# A minibinder for a DUF1905 domain-containing protein

The target was a DUF1905 domain-containing protein from Acidobacteriota.

Target sequence: MSKTNFISLPFKIDGSQTGGFKVVDGIAKFSAAGIVIEFEAKIFGIMKTGVKEVRVPLLEIETVEVRRKFFRHTLEIWLNNFKTLNEIPNKDGRIVLQISKDDRARAEQVKRLLEKTRLEQDTIEFLKSPVSRLFGEDEETKEFKDE

Starting binder sequence: QLVVNVLKLLKKLKNKEITIPYDSLKKYTKDPKKIKIIARAIAHKAKRQPKVLKVLFEMAGVDVDIELKVEENDDDDTLTITMTIYLNDGTLNV

This is the structural model for those sequences.
């Protein structure tokens, strides 16, 4: 038994996040543990940057949305860790993955998986220390410490 | 232990309001983009709390409605989170 339980979504990140010169193609693998993103950028359509892998733990994911804009479907992932955000193209903390129309049902499944898993984790953490966590003032800003 | 903790929580959170000035986030970073990302992460975390609380209250046998208001006030550079918890006892039968 060597199979990993995950949902895979092929994606693109368009050049709007990179000034129009860089296009990203990749595969995102989703599980209860979070996301593993494997991708490669092409600069000017021809210069490849090499394959990169970024791991996003579940607790770094604040929300996931499936959106339809014009004739595109996107999976939007909000992160709370600047180190991770520095490793993948994003718009102000939001990773925008263009996905195929045919993959919309799978993207909705990803959203439900991550929301359910995060709810279970949040409930466990709440039971440990319920008073200070509701609005997250001290704990949420703690993770954004940088210089 | 769960029921006792949930009832203590209801007493504390029935009507709660928190205002977070963006200036207070400058202690973590001086980059204006990162400050807004932090504020939005706090807002997103707050928006998940009603579902967590509803699960906890249901486990304790308490039926509630939770009203959450999250306001990003660009004029004041603040984030305000307001929560009100209403008990739905369902005992008014006719």
């Amino acid at each position: 038994m060597s199979k990993t339980n995950f949902i895979s979504l092929p994606f693109k990140i368009d050049g709007s996040q990179t000034g129009g010169f860089k296009v990203v193609d990749g595969i995102a693998k989703f599980s209860a543990a979070g996301i593993v993103i494997e991708f490669e950028a092409k600069i000017f359509g021809i210069m490849k940057t090499g394959v990169k892998e970024v791991r996003v733990p579940l607790l770094e994911i604040e929300t996931v949305e499936v959106r339809r804009k014009f004739f595109r479907h996107t999976l939007e992932i909000w992160l709370n860790n600047f180190k991770t955000l520095n490793e993948i193209p994003n718009k102000d903390g939001r990773i925008v993955l263009q996905i195929s129309k045919d993959d919309r049902a799978r993207a909705e499944q990803v959203k439900r998986l991550l929301e359910k898993t995060r709810l279970e984790q949040d409930t466990i953490e709440f039971l440990k220390s319920p008073v200070s966590r509701l609005f997250g003032e001290d704990e949420e800003t703690k993770e954004f410490k940088d210089e | 232990q769960l029921v006792v903790n949930v009832l203590k929580l209801l007493k504390k959170l029935k009507n709660k309001e928190i205002t977070i000035p963006y200036d207070s986030l400058k202690k973590y970073t001086k980059d204006p983009k990162k400050i807004k990302i932090i504020a939005r992460a706090i807002a997103h975390k707050a928006k998940r709390q009603p579902k967590v609380l509803k699960v906890l209250f249901e486990m304790a046998g308490v039926d509630v409605d939770i009203e959450l208001k999250v306001e990003e006030n660009d004029d004041d550079d603040t984030l305000t989170i307001t929560m009100t918890i209403y008990l739905n006892d369902g005992t008014l039968n006719v």

All structures and binding effects described here came from computation rather than measurement.

## The binder's first two helices and their neighbors

The first mutant combined N5L, L13F, Y28K and M83L. Binder N5 had no lasting target contact, L13 and M83 lay against target L134, and Y28 hydrogen-bonded to target T141 and touched K145. The mutant outperformed the starting design in silico and was carried forward. L5 reached target F126 and P130, F13 kept L134, K28 rested on T141, and L83 met F135. Better coverage of a hydrophobic patch may have helped, though no single mutation could be credited.

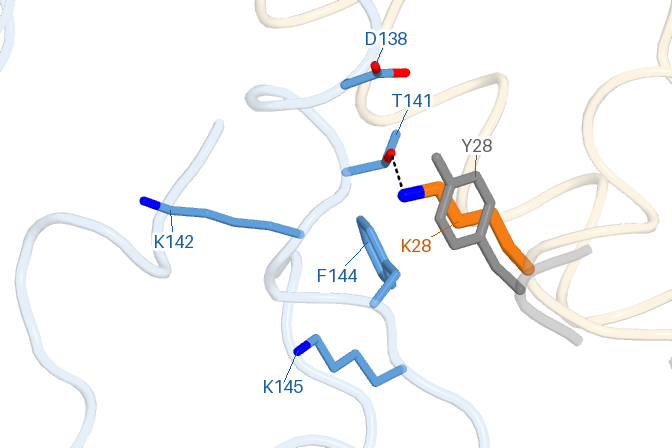
Y28K near target T141 and K145, with the old side chain in gray, the new one in orange and target residues in blue. These views use one predicted model apiece and draw its polar contacts as dashes; only those that persist from model to model count as bonds in the text.

Next came K12F, at a helix 1 position without steady target contact, and I38E, where the helix 3 isoleucine sat against target F82, T141 and F144. In silico, this pair underperformed the best design so far by a wide margin and was discarded. No reliable binding pose emerged. Burying a carboxylate between aromatic rings is costly, making I38E the likelier cause.

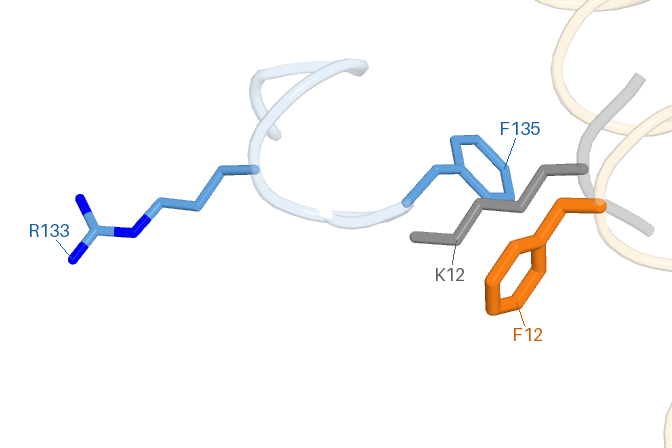
K12F beside target R133 and F135.

K28L replaced the lysine resting on target T141, while G90D changed a loop residue with no stable contact. The mutant underperformed in silico and was dropped. Its placement on the target was uncertain. Leucine may have suited the polar surroundings of T141 poorly, or the binder's loop may have needed glycine's flexibility.

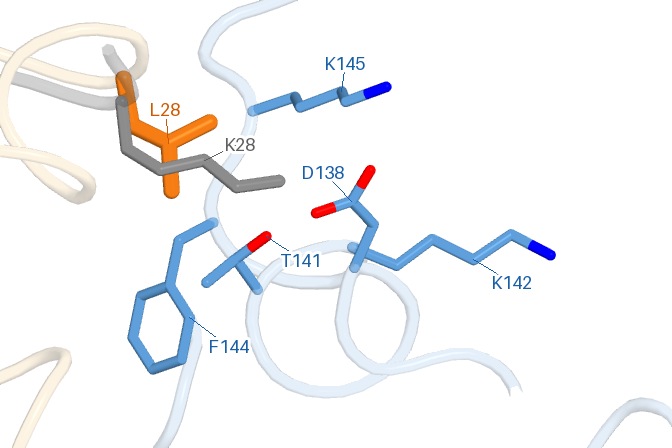
K28L near target D138, T141 and K145.

## Along helix 3

R40Y and L53Q altered binder residues that lay on target W78 and L134, respectively. Together they underperformed severely in silico and were not kept. No dependable pose was found. Glutamine would have brought a polar amide to a hydrophobic contact, a plausible penalty, but the rigid tyrosine could also have interfered.

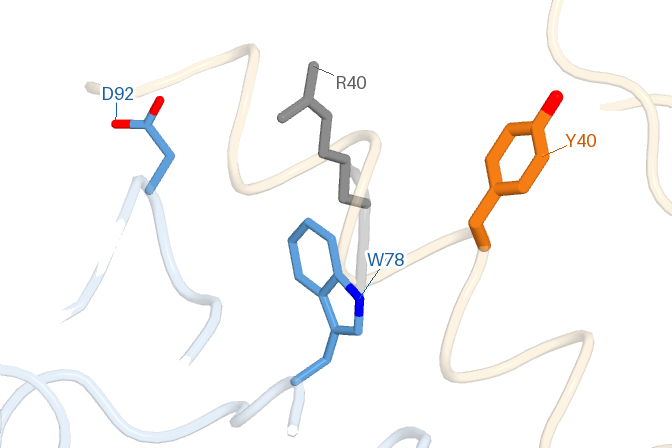
R40Y, overlaid on the earlier design's pose, with target W78 and D92.

Another mutant carried I37M, I38K, A41L and L56R. Binder I37 had touched target F82, D92, G93 and F144, while I38 met F82, T141 and F144. A41 had contacted target E62 and F144, and L56 lay on F126 and L127. The combination greatly underperformed in silico and was set aside. It could not be placed with confidence. Putting charges into hydrophobic contacts at 38 and 56 probably hurt, which left the other mutations hard to judge.

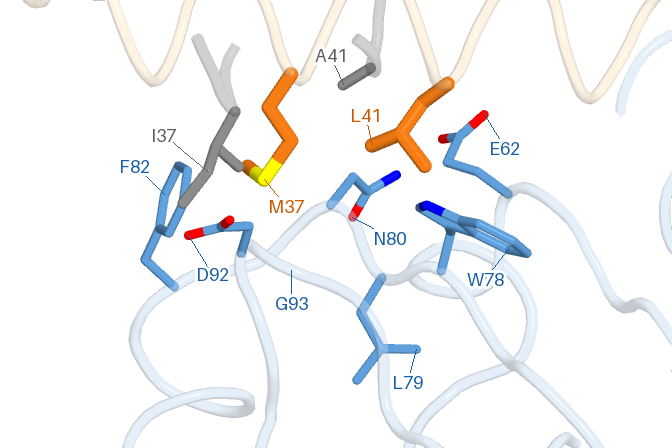
I37M and A41L among target E62, N80, F82 and D92.

L56V, on its own, shortened the side chain against target F126 and L127. It outperformed the best design so far in silico and took its place. Valine kept both contacts, and binder F13 gained one with target F135. The smaller hydrophobic group may have let the binder settle more snugly against this patch.

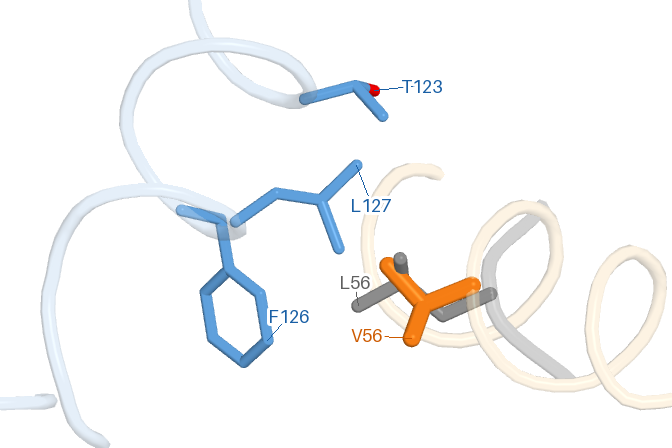
L56V facing target T123, F126 and L127.

R40G removed the side chain lying on target W78, and L83K replaced a strand residue touching target F135. In silico performance was essentially unchanged, so neither was adopted. G40 had no steady contact, and K83 only grazed target E140. Binder H44 gained hydrogen bonds to target T63 and W78, while contacts from binder I18, K33 and A41 were lost. Either those changes balanced out, or neither original side chain was essential.

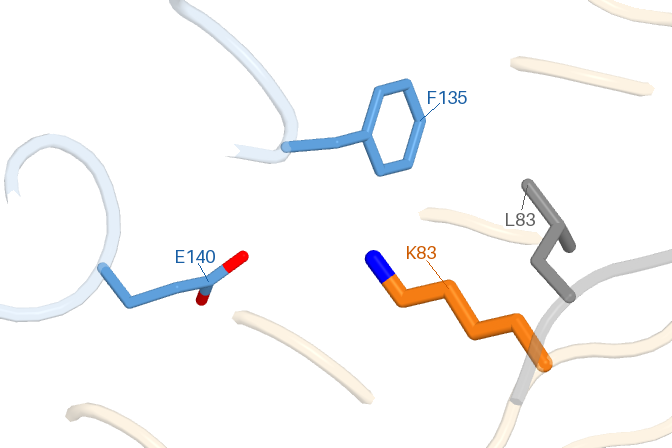
L83K near target F135 and E140.

## Helix 3 around target E62 and F144

K45R alone exchanged one positive side chain for another where the lysine had rested on target E140. The mutant performed on a par with the best design so far in silico and was not retained. Arginine formed salt bridges with target E62, E140 and E143 and a hydrogen bond to the E140 backbone. Those additions did not explain the flat result, although exposed salt bridges often barely repay the cost of displacing water.

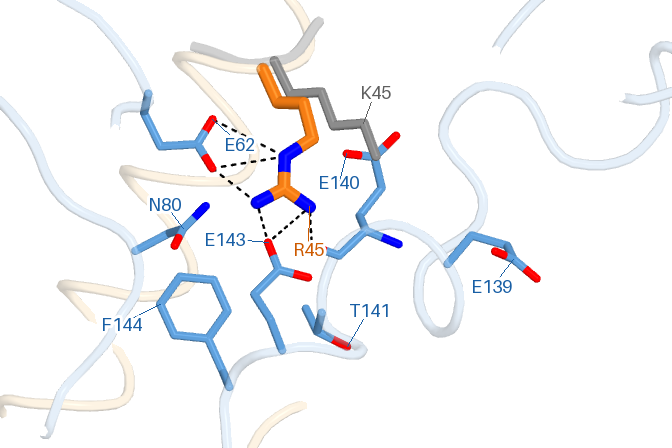
K45R among target E62, E140 and E143.

L5F, I38K, A46S and R48K were then tried together. Binder L5 had brushed target F126, L127 and V131, and A46 had brushed F135. I38 sat against target F82, T141 and F144, while R48 formed salt bridges with E62 and D122 and bonded to the E62 backbone. This mutant underperformed heavily in silico and was abandoned. Again, no trustworthy pose appeared. Every mutant with a charge at 38 had now fared this way, suggesting a need for a nonpolar residue, although none changed that position alone.

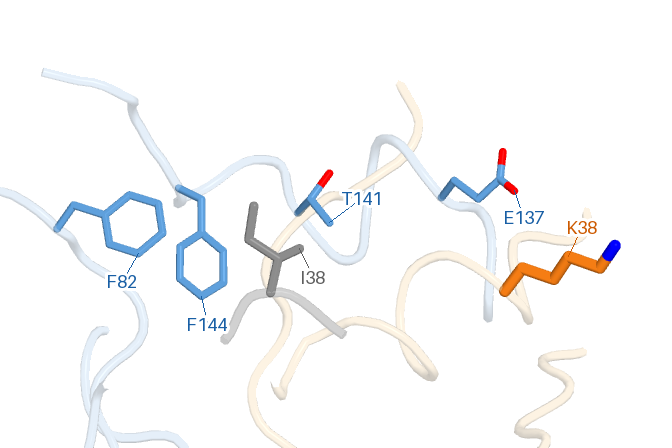
I38K, overlaid on the earlier design's pose, with target F82, T141 and F144.

A41L and K45R came next as a pair, replacing the alanine against target E62 and F144 and the lysine on E140. The pair outperformed the best design so far in silico, and both were carried forward. L41 kept alanine's contacts and reached target N80. R45 lay on F144 and formed salt bridges with E62 and E143, while binder K28 gained hydrogen bonds to target T141. Since K45R alone had made little difference, leucine probably supplied the gain by filling spare room, perhaps with arginine's help.

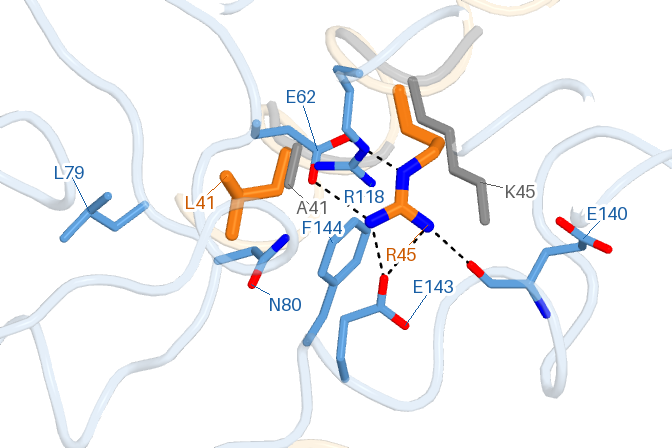
K45R and A41L near target E62, N80, E143 and F144.

## Helix 3 beside target W78

H44F changed the histidine lying against target T63 and W78, and D89K reversed a charge in a binder loop without steady target contact. The result in silico was about level with the best design so far, which stayed in place. F44 kept the same partners, K89 found none, and binder I37 regained contact with target G93. Either ring seemed acceptable beside the tryptophan.

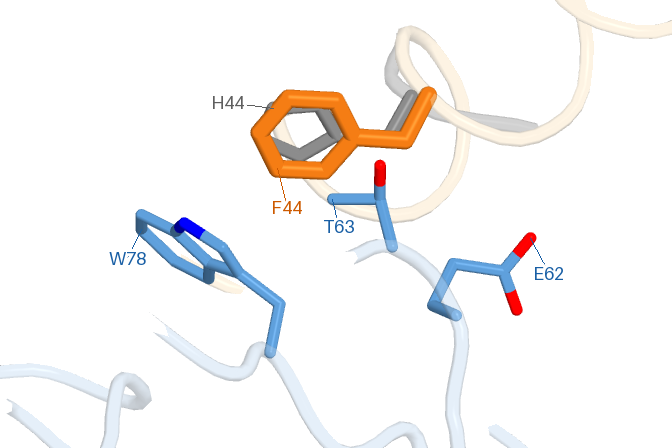
H44F with target E62, T63 and W78.

H44F, at the same T63 and W78 contact, was next paired with P50A, at a helix 3 proline with no persistent target contact. This version outperformed in silico and became the best design so far. F44 again lay on T63 and W78, and A50 lightly touched target F135. Binder I20 and I37 gained contacts, while K12 and L53 lost some. The comparison with the previous mutant pointed toward P50A, which may have relaxed the helix by restoring a backbone hydrogen-bond donor. However, D89K could have masked a benefit from phenylalanine.

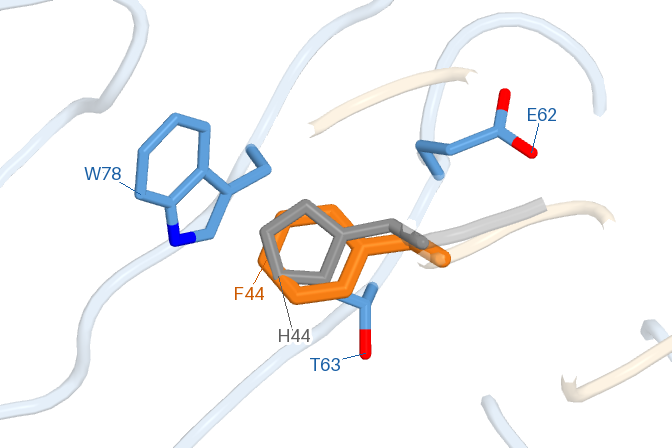
H44F beside target T63 and W78.

## The charged contacts and the patches at target F82 and F135

K34D reversed the charge of a lysine that touched target F82 and formed a salt bridge with D146. Alongside it, I81V trimmed a strand residue on target F135. The mutant underperformed in silico and went no further. D34 retained only F82, and V81 lost steady contact. Replacing attraction to D146 with likely repulsion, or withdrawing from F135, could each have been responsible.

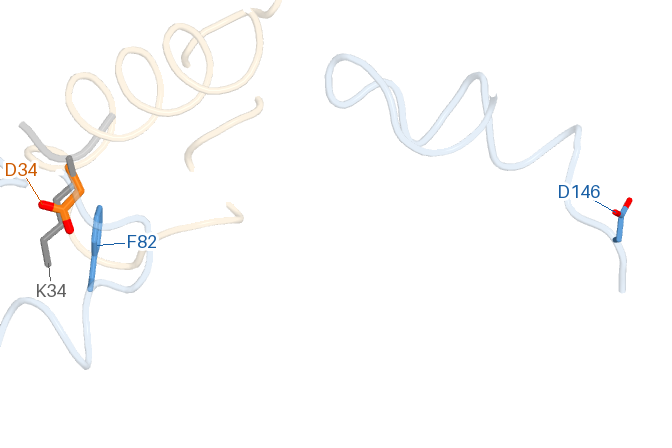
K34D near target F82 and D146.

The next mutant contained L5I, K16A, K28Y and R45K. Binder L5 had touched target P130, and K16 had no stable partner. K28 had hydrogen-bonded to target T141 and D146, while R45 bridged E62 and E143 and lay on E140 and F144. In silico, the set underperformed and was rejected. I5 kept P130 and A16 made no steady contact. Y28 merely rested on T141, and K45 lost F144, E140 and the E62 salt bridge. The thinner networks at 28 and 45 were plausible causes.

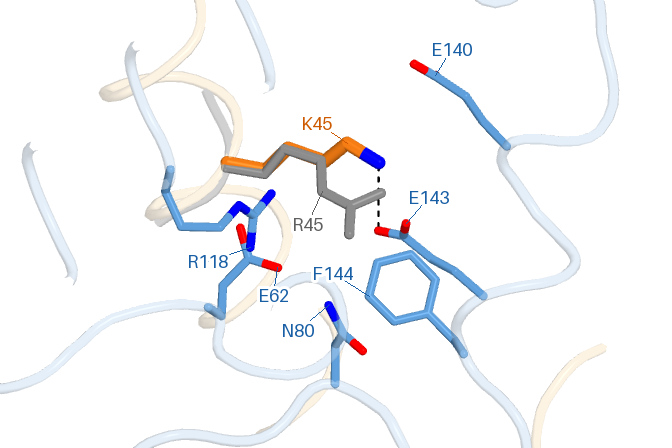
R45K among target E62, E140, E143 and F144.

L5S, R45K, R48K and A50V followed. Binder L5 had rested on target P130, and A50 had grazed F135. R45 had formed salt bridges with target E62 and E143, and R48 with E62 and D122. This mutant fell far short, underperforming the best design so far in silico, and was not kept. S5 only skimmed target V131, and V50 still grazed F135. K45 lost its E62 salt bridge, and K48 lost D122. Lysine preserved the charge but apparently spanned neighboring carboxylates less well than arginine, and the lost packing at 5 may have added to the cost.

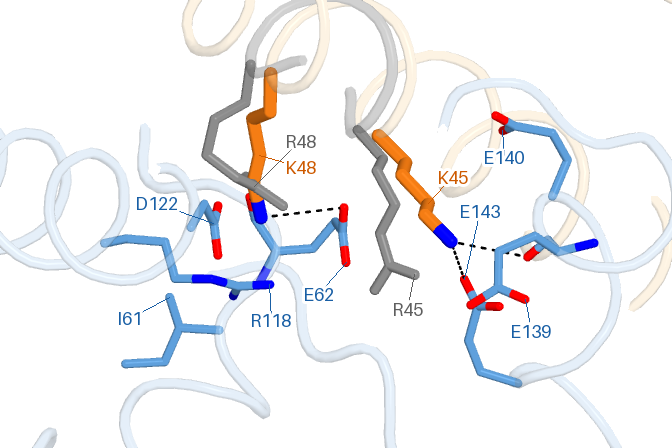
R45K and R48K near target E62, D122 and E143.

I38L changed the isoleucine against target F82 and F144, and L83F enlarged the leucine on target F135. Despite preserving hydrophobicity, the pair underperformed sharply in silico and was dropped. L38 touched F82 but lost F144, while F83 stayed on F135. Binder I20, K27 and K28 also lost interactions. Isoleucine's branching may have fitted the aromatic pair better, or the bulkier F83 may have shifted the binder.

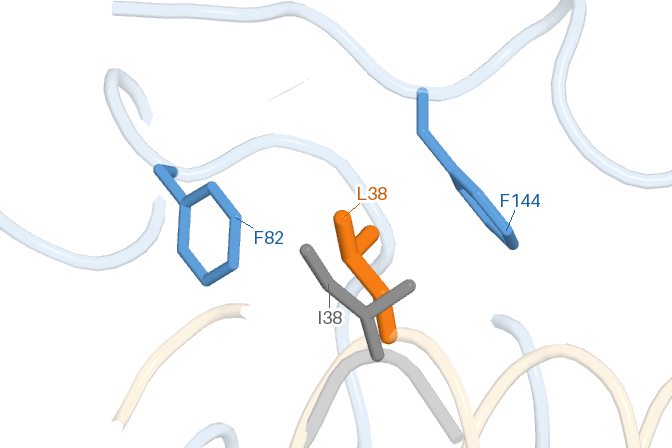
I38L beside target F82 and F144.

## The whole interface

The best design overall was the mutant that introduced H44F and P50A. It also carried N5L, L13F, Y28K, A41L, K45R, L56V and M83L. It far outperformed the starting design in silico, with a confidently predicted interface.

Final binder sequence: QLVVLVLKLLKKFKNKEITIPYDSLKKKTKDPKKIKIIARLIAFRAKRQAKVLKVVFEMAGVDVDIELKVEENDDDDTLTITLTIYLNDGTLNV

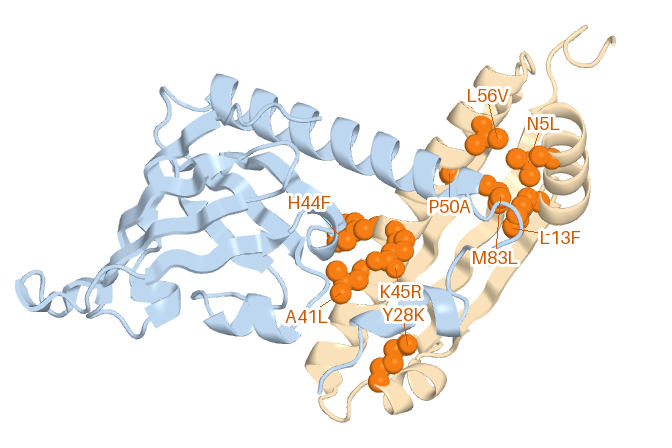
The whole final complex, with the target in pale blue, the binder in pale orange and side chains that differ from the start as orange spheres.

The predictions favored a binder whose helix 3 joined the target's hydrophobic patches. Binder I37, I38 and L41 covered the region of target F82 and F144, with isoleucine preferred at 38. Binder F44 suited target W78, while R40 appeared more dispensable. Around target F126, L134 and F135, the models favored nonpolar binder residues, including L5, F13, V52, L53, I81 and a compact valine at 56. Alanine at 50 probably served the helix better than proline.

For the target's acidic residues, the predictions favored arginines at binder 45 and 48 facing E62, E143 and D122, and lysines at 28 and 34 near T141 and D146. They argued against charge at 38 or 56, a polar residue at 53, an acid at 34 and shortening the arginines to lysine, although each of those warnings came from mutants with several mutations.